# Reading a nanobody interface, swap by swap

The surface this nanobody covers has an acidic side and a greasy side. An aspartate-rich stretch with a proline in its midst lies near hydrophobic residues on the target's strands. The target is a Gfo/Idh/MocA family oxidoreductase from Varibaculum, possibly just one domain of it.

Target sequence: MLKFGLLGAGRIGHVHAKTLAANPDASLEVVFDIRQEAADELAKKYGGRGVTDEKEIWDNPDIDAVIIGSPTPLHVPHIIAAAKSGKAALCEKPVAMETAKVEELREALKGLDPTVMMGFNRRFDP

Starting nanobody: EVQLVESGGGVVQPGGSLRLSCAASGSDFSLYRMAWYRQAPGKQRELVALIDTVGITKSADSVKGRFTISRVNAKDTVYLQMNSLRPEDTALYYCYMYRVVRLRRLEYWGQGTLVTVSS

The predicted pose of the binder on its target:
């Protein structure tokens, strides 16, 4: 069973949480949103616990993967955080709207584990 | 081929200590999360402790404060330091190694090492 963290408890976050809840091979463990009530509401409905501090996901070794349901400008930062914490990341398209942001991602991932980066790349470019 | 070889099991008195080791080969150890599971007779296999690729750990409530998982990537080895052992810790202890690839666990199990805590 893969254990997931969810970044973002908005409309897109609810779609992903519903999909995870329907999958017997996945579980939602932690939901992050800057709005505590939004995170709690989603977690109450689909599982896990709501938090307002991203470190509750990054520093949790029980979490295998994250779904990035945040606004597009946060996609690259969240992908980098997942890689640095050794977690797989699933990100909504688009990953970034600009070539400069794609290059920023490439530079930030330099020196990180190629296998973590490979799994990460495949999930974002099916 | 990937292999996991546990060692360090044995018979110990209540209150004693043991250190389990698990040596991995055939893979890039640093890419994998490591864990110890145990299975007592008539019980389901349960997680004892987990350490991720960056060294952050989690332990089961039943062993919290008594067991410590650690890893030395340079030696391709994970350890379980078991202190204040109790009869209920008697079990076959399994090394578990995994990573997430394309939304699946690519996982490997050791053969197990027996720990017996008896007076």
């Amino acid at each position: 069973m893969l254990k997931f963290g969810l970044l973002g408890a908005g409309r897109i976050g609810h779609v992903h949480a519903k999909t995870l809840a329907a999958n017997p091979d996945a579980s939602l463990e932690v939901v992050f949103d800057i709005r505590q009530e939004a995170a709690d509401e989603l977690a109450k409905k689909y599982g896990g616990r709501g938090v307002t501090d991203e470190k509750e996901i990054w520093d949790n070794p029980d979490i295998d993967a994250v779904i990035i349901g945040s606004p597009t400008p946060l996609h690259v930062p969240h992908i980098i955080a997942a890689a640095k914490s050794g977690k797989a990341a699933l990100c909504e398209k688009p990953v970034a709207m600009e070539t400069a942001k794609v290059e920023e991602l490439r530079e930030a991932l330099k020196g990180l584990d190629p296998t973590v980066m490979m799994g990460f790349n495949r999930r974002f470019d099916p | 081929e990937v292999q996991l070889v546990e060692s360090g099991g044995g018979v110990v008195q209540p209150g004693g200590s043991l250190r389990l080791s698990c040596a991995a080969s055939g893979s890039d150890f640093s890419l994998y999360r490591m864990a110890w599971y145990r299975q007592a007779p008539g019980k389901q296999r349960e997680l004892v402790a987990l350490i991720d690729t960056v060294g952050i750990t989690k332990s089961a409530d039943s062993v919290k404060g008594r067991f410590t998982i650690s890893r030395v990537n340079a030696k391709d080895t994970v350890y379980l330091q078991m202190n204040s052992l109790r009869p209920e810790d008697t079990a076959l202890y399994y090394c578990y190694m995994y990573r997430v690839v394309r939304l699946r666990r690519l996982e490997y199990w050791g053969q197990g090492t027996l720990v017996t805590v008896s007076s």

Residues are numbered sequentially along each chain, without an antibody numbering scheme. Every structure and binding outcome here is a prediction, with no experimental measurement behind it.

At the outset, the binder's CDR2 loop lies over target Asp59, Pro61 and Asp62. Binder Arg33 in CDR1 joins Tyr98 and Arg105 in CDR3 around target Asp64, while binder Leu103 rests on target Leu90. At each step, a script makes one or more swaps in the best design so far, which we call the template. Swapped residues always belong to the binder.

## Step 1

What verdict would you give Asp52 to Tyr, Leu103 to Glu and Arg105 to Ser? Very unfavourable: predicted binding drops sharply, and the template stays.

In the template, Asp52 sits against target Pro61, Leu103 touches target Leu90, and Arg105 forms a salt bridge with target Asp64. The variant has no reliable pose. Putting a charge on a greasy contact and removing a salt bridge could both be costly, but their effects cannot be separated here.

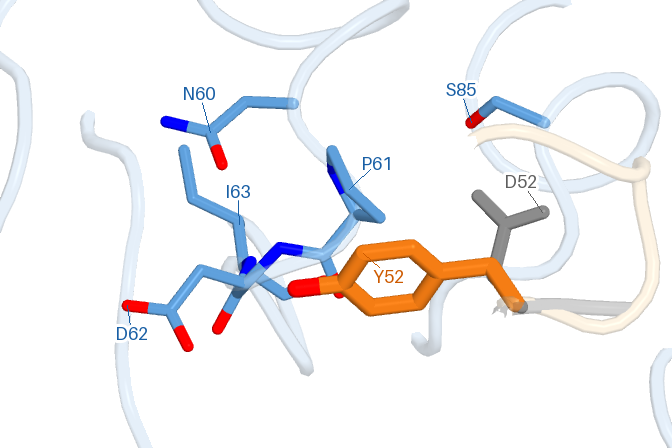
Asp52 to Tyr, laid onto the template's pose near target Pro61 and Asp62, with the old side chain gray, the new one orange and target residues blue. Dashes in these pictures mark polar contacts in a single prediction; the description keeps to bonds found in a majority of the models.

## Step 2

Does Arg102 to Gly hurt or help? Neither: predicted binding is about level, and the swap is not kept.

This CDR3 arginine only grazes target Arg123. Glycine makes a backbone hydrogen bond to target Thr115, and binder Leu31 picks up target Leu112. The new contacts bring no clear gain, perhaps because glycine also loosens the loop.

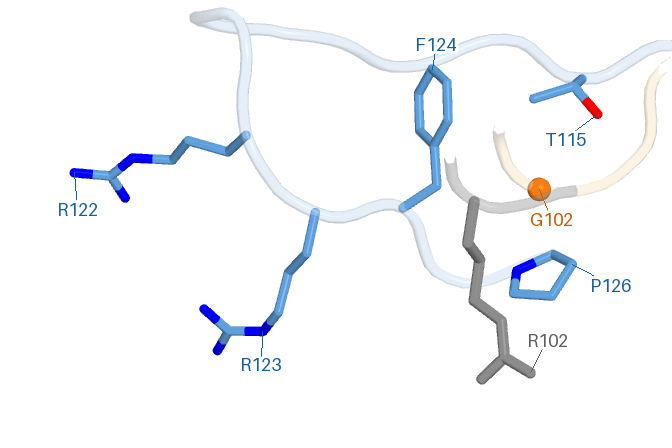
Arg102 to Gly, with target Thr115 and Arg123.

## Step 3

Suppose Arg102 to Asn were present. Would this be a poorer binder? No, a better one by prediction, and it becomes the template.

Asparagine trades a glancing contact with target Arg123 for an equally faint one with Thr115, which hardly explains the gain. Removing a positive charge near a target arginine may help, but glycine does that too without benefit, so charge cannot be the whole story.

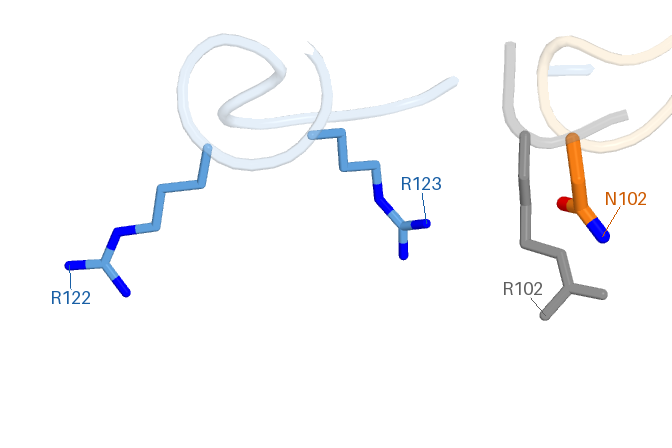
Arg102 to Asn, with target Arg122 and Arg123.

## Step 4

How would you judge Asp52 to Glu, Thr53 to Ser and Val54 to Thr? Very unfavourable: modelled binding falls steeply, and all three are dropped.

Asp52 lies against target Pro61, while Thr53 and Val54 skim the target's Lys84 to Gly86 stretch. Each swap looks mild, yet together they leave no dependable pose. This part of CDR2 may need a precise shape.

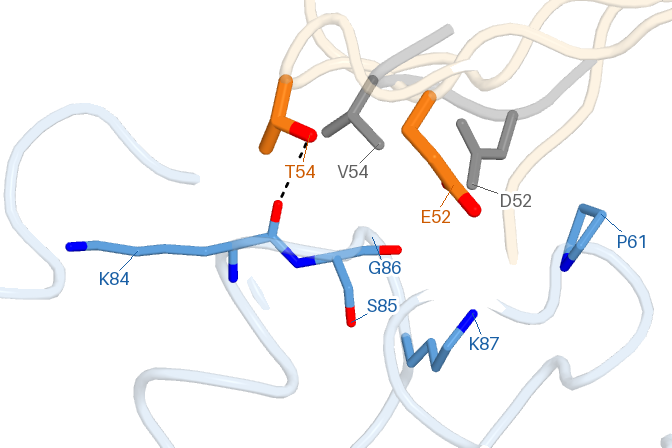
Asp52 to Glu and Val54 to Thr, with target Pro61, Lys84, Ser85 and Gly86.

## Step 5

Do Leu50 to Tyr, Asp52 to Leu and Val100 to Tyr hurt or help? They hurt predicted binding badly, so the template stands.

Leu50 and Asp52 both meet target Pro61, and Val100 nestles against target Leu2 and Asp64. The variant cannot be placed with confidence. Aromatic rings may be too bulky for these sites, though losing Asp52 could matter as much.

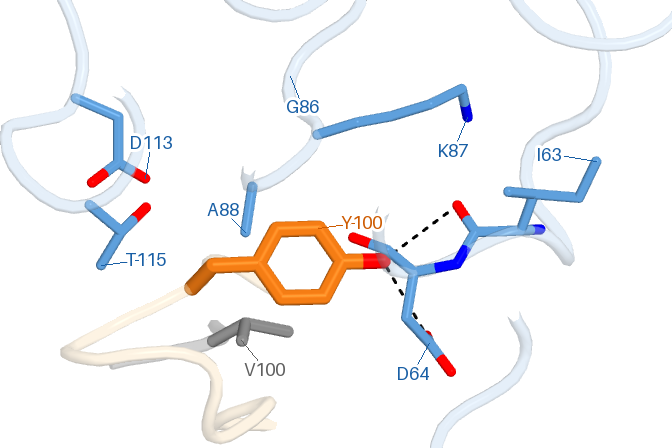
Val100 to Tyr, with target Asp64, Lys87 and Ala88.

## Step 6

With Leu31 to Val, Leu50 to Met and Asn102 to Gly, would the binder be poorer? Yes, predicted binding weakens, and we keep the template.

The shorter Val31 loses leucine's contact with target Asp113. Met50 reaches target Asp62 as well as Pro61, binder Arg33 gains a hydrogen bond to the Pro61 backbone, and Gly102 still just brushes target Thr115. The lost contact may outweigh the gains, and steps 2 and 3 also suggest that glycine serves less well than asparagine at 102.

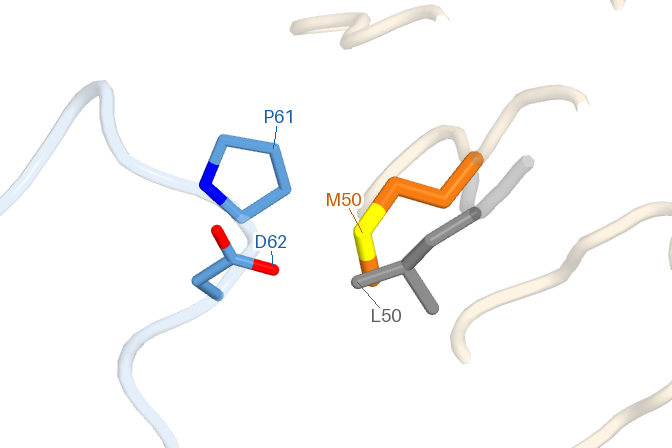
Leu50 to Met, with target Pro61 and Asp62.

## Step 7

What is your verdict on Arg33 to Trp? Strongly unfavourable: computed binding plunges, and the swap is discarded.

Arg33 hydrogen-bonds to the backbone of target Ile63 and Gly86 and pairs with Asp64, despite the like charge of target Lys87 nearby. With tryptophan, no convincing pose emerges. This polar site seems to need a flexible, positive side chain, and a rigid, neutral ring is a poor substitute.

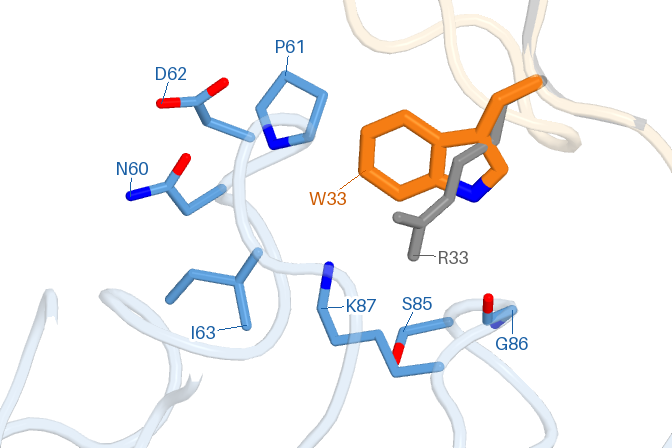
Arg33 to Trp, laid onto the template's pose near target Ile63, Gly86 and Lys87.

## Step 8

Does Leu103 to Val help or hurt? It hurts a great deal in the prediction, and leucine stays.

In this template, Leu103 sits among target Leu2, Leu90, Met117 and Phe124, a hydrophobic pocket built largely from strands. Valine is also greasy, but the variant has no trustworthy pose. Being shorter and branched nearer the backbone, it probably cannot fill the pocket.

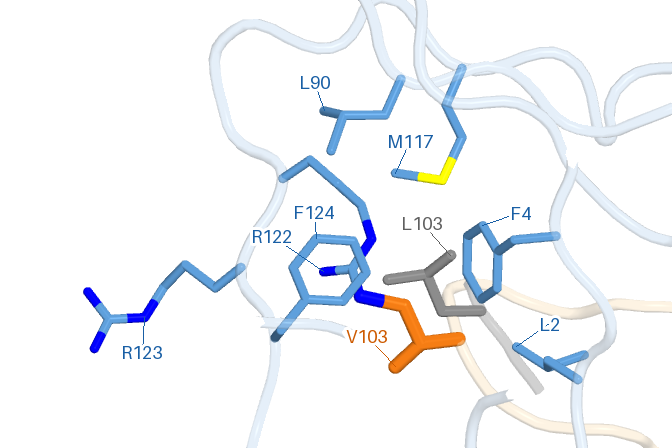
Leu103 to Val, with target Leu2, Leu90, Met117 and Phe124.

## Step 9

Suppose we make Lys58 to Ser. Is the binder poorer? No, it is predicted to bind better, and this is the new template.

Lys58, in CDR2, lies against target Asp62 and forms a salt bridge with it. Serine offers a hydrogen bond to the same aspartate. An exposed salt bridge can be worth little once water is displaced and a long side chain is pinned down, so the compact contact may come more cheaply.

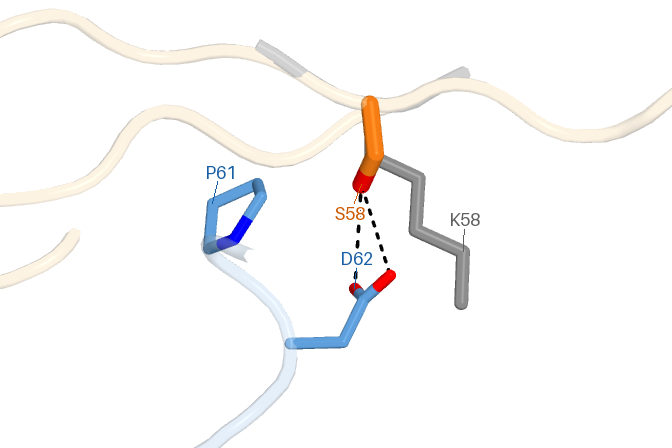
Lys58 to Ser, with target Pro61 and Asp62.

## Step 10

How would you rate Thr53 to Tyr? Very unfavourable: expected binding drops a long way, so threonine remains.

Thr53 makes only a faint contact with target Gly86, yet tyrosine leaves the complex without a reliable pose. A light contact need not mean spare room. The ring may crowd the target or distort CDR2.

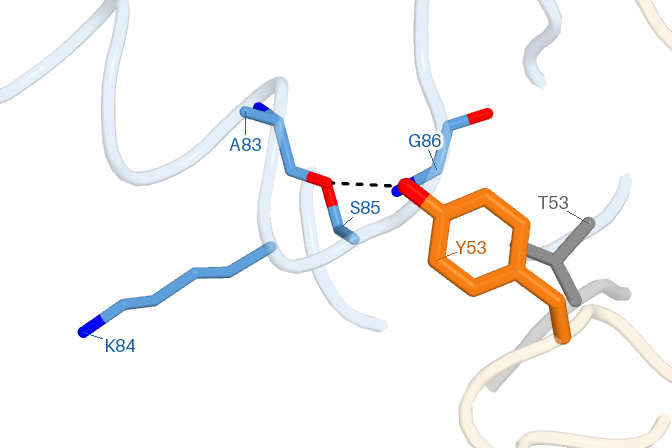
Thr53 to Tyr, with target Lys84, Ser85 and Gly86.

## Step 11

Would Tyr98 to Phe, Leu103 to Phe and Arg105 to Asn hurt or help? They hurt modelled binding severely, and none is kept.

The swaps remove the Tyr98 hydroxyl that bonds to target Asp64 and the Arg105 charge that pairs with it. Arg105 also bonds to the backbone of target Met1, and the pocket around Leu103 must now take a larger ring. No credible pose results, and any of these changes could be responsible.

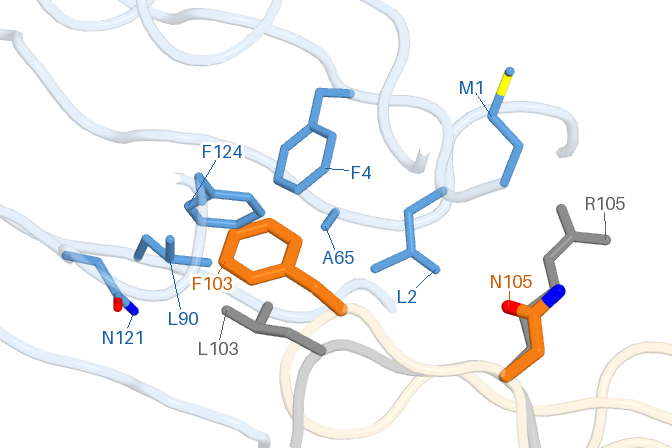
Leu103 to Phe and Arg105 to Asn, laid onto the template's pose near target Met1, Leu2, Leu90 and Phe124.

## Step 12

If Thr53 to Asn were present, would the binder be poorer? Yes, by prediction it is, and the template holds.

Asparagine grazes target Gly86 just as threonine does. Elsewhere, binder Ser58 gains contact with target Pro61, and binder Leu103 loses touch with target Arg123. These shifts explain little, but with the tyrosine result they suggest that threonine's compact shape suits the loop.

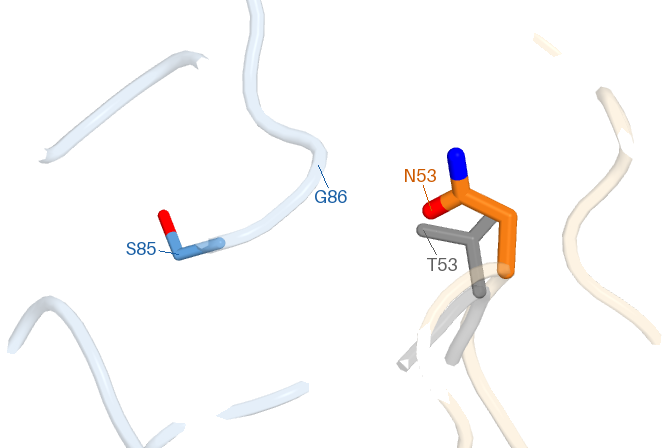
Thr53 to Asn, with target Ser85 and Gly86.

## Step 13

What verdict does Arg105 to Glu deserve? A very unfavourable one: predicted binding falls sharply, and arginine stays.

Arg105 bonds to the backbone of target Met1 and forms a salt bridge with Asp64. Glutamate can replace neither interaction, and the variant finds no dependable pose. Repulsion between its negative charge and Asp64 is a likely contributor.

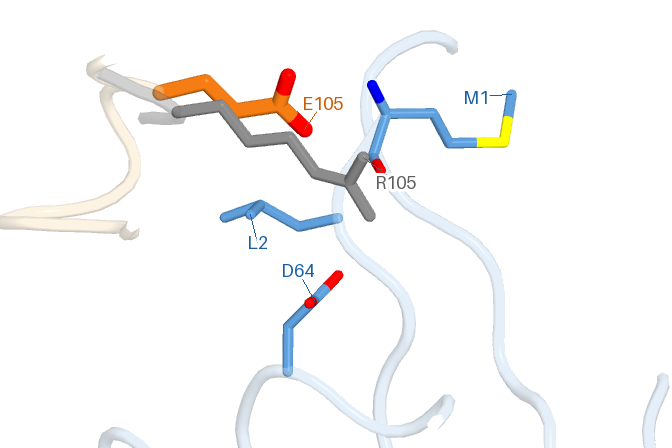
Arg105 to Glu, laid onto the template's pose near target Met1, Leu2 and Asp64.

## Step 14

Do Arg33 to Lys, Met34 to Ala and Ile56 to Asn help or hurt? They help predicted binding, and all three enter the template.

By now, Arg33 bonds to the backbone of target Pro61, Ile63 and Gly86 but lacks its earlier salt bridge with Asp64. Lysine gives up Gly86 and restores that bridge. Asn56 keeps isoleucine's contacts with target Asp59 and Pro61, and its polar amide may suit this acidic edge. Neither residue at 34 has a steady target contact.

Elsewhere, binder Leu50 reaches target Asp62, Ser58 trades its hydrogen bond for contact with target Pro61, and Leu103 loses target Arg123. The restored bridge is an appealing explanation, but the credit belongs to the swaps as a group.

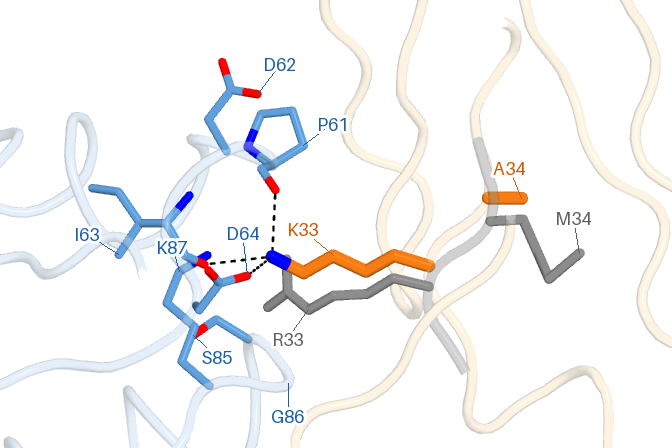
Arg33 to Lys and Met34 to Ala, with target Pro61, Ile63, Asp64 and Gly86.

## Step 15

Suppose we make Leu31 to His, Val54 to Arg and Arg105 to Leu. Is this a poorer binder? Yes, computed binding declines, and the swaps are dropped.

His31 keeps the contact with target Asp113. Arg54 adds target Lys84 to valine's contact with Ser85 and forms a salt bridge with Asp59, while binder Ser58 returns to bonding with target Asp62.

Leu105, however, leans on target Leu2 in place of arginine's bonds to Met1 and Asp64, and binder Val100 loses Asp64 too. A new bridge at the edge may not repay those losses.

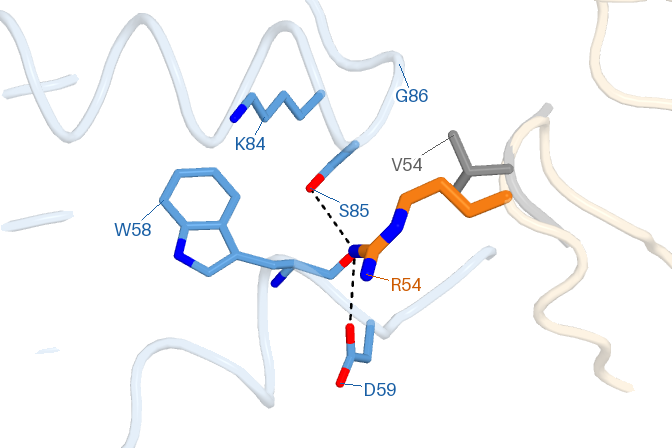
Val54 to Arg, with target Asp59, Lys84 and Ser85.

## Step 16

How would you judge Leu31 to Phe, Leu103 to Asp and Arg105 to Glu? Very unfavourable: modelled binding collapses, leaving the template in place.

No reliable pose is found. Glu105 was already costly alone in step 13, and Asp103 offers a charge to a hydrophobic pocket. Against that background, we learn little about Phe31, whose leucine predecessor touches target Asp113.

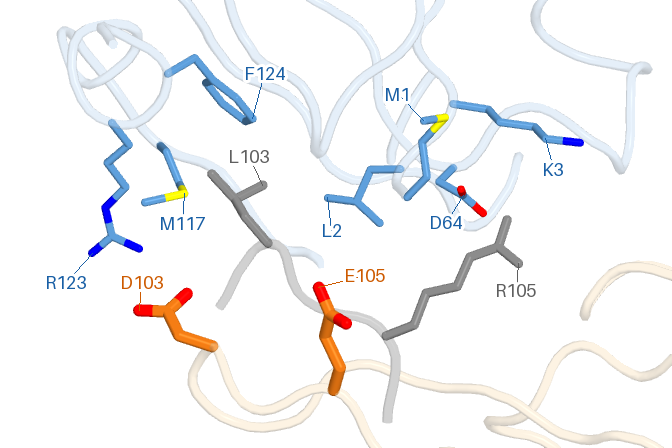
Leu103 to Asp and Arg105 to Glu, laid onto the template's pose near target Leu2, Asp64, Met117 and Phe124.

## Step 17

Does Asn56 to Glu hurt or help? It hurts heavily in the prediction, so asparagine stays.

Asn56 lies against target Asp59 and Pro61, and with glutamate the binder cannot be placed convincingly. Both greasy isoleucine and polar asparagine are accommodated here, which points to the negative charge beside Asp59 as the likely trouble.

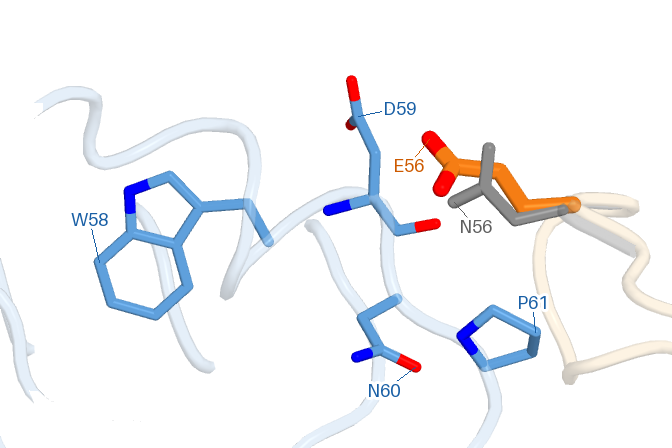
Asn56 to Glu, laid onto the template's pose near target Asp59 and Pro61.

## Step 18

With Asn56 to Pro, Leu103 to Tyr and Arg105 to Gly, would the binder be poorer? Yes, far poorer by prediction, and the template is unchanged.

The variant has no credible pose. Proline may bend CDR2 away from target Asp59 and Pro61, tyrosine may overfill the pocket, and glycine cannot replace arginine's bonds to target Met1 and Asp64. The loss cannot be assigned to any one swap.

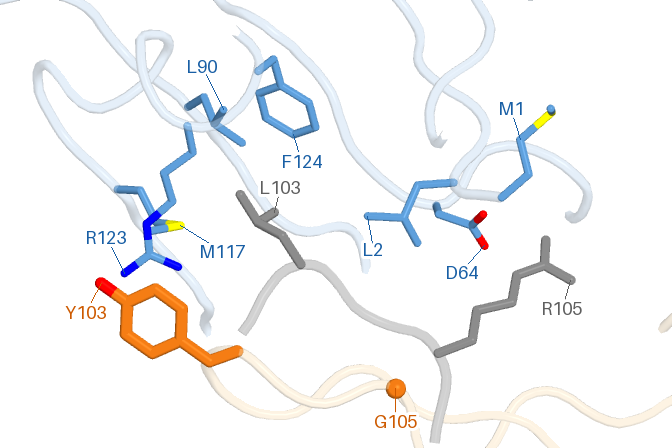
Leu103 to Tyr and Arg105 to Gly, laid onto the template's pose near target Met1, Asp64, Leu90 and Met117.

## The resulting design

The best design is the template from step 14, carrying Arg33 to Lys, Met34 to Ala, Ile56 to Asn, Lys58 to Ser and Arg102 to Asn. It is predicted to bind far better than the starting nanobody, though confidence in its modelled interface is only moderate.

Final nanobody: EVQLVESGGGVVQPGGSLRLSCAASGSDFSLYKAAWYRQAPGKQRELVALIDTVGNTSSADSVKGRFTISRVNAKDTVYLQMNSLRPEDTALYYCYMYRVVNLRRLEYWGQGTLVTVSS

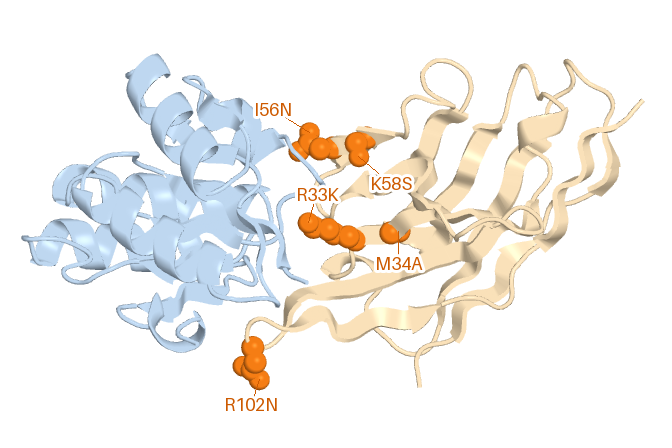
The whole final complex, with the target pale blue, the binder pale orange and the side chains that differ from the start as orange spheres.

## What this target wants

The predictions favour positive and hydrogen-bonding side chains around target Asp64: lysine or arginine at binder position 33, tyrosine at 98 and arginine at 105, with Val100 packed alongside. They also favour leucine at 103, in the pocket of target Leu2, Leu90, Met117 and Phe124, where even valine fares badly.

Along target Asp59 to Asp62, the preferred CDR2 keeps Leu50, Asp52 and Thr53, with neutral Asn56 and small Ser58. At the margins, binder Leu31 and Arg99 meet target Asp113, and asparagine is the best residue tried at 102. Support for positions 31, 50, 52, 98 and 100 comes only from contacts and combined swaps, and 99 is never varied.

The predictions argue against negative charge at 56 or 105, against large rings at 33 or 53, and against giving up the hold on target Asp64 for new contacts at the edge.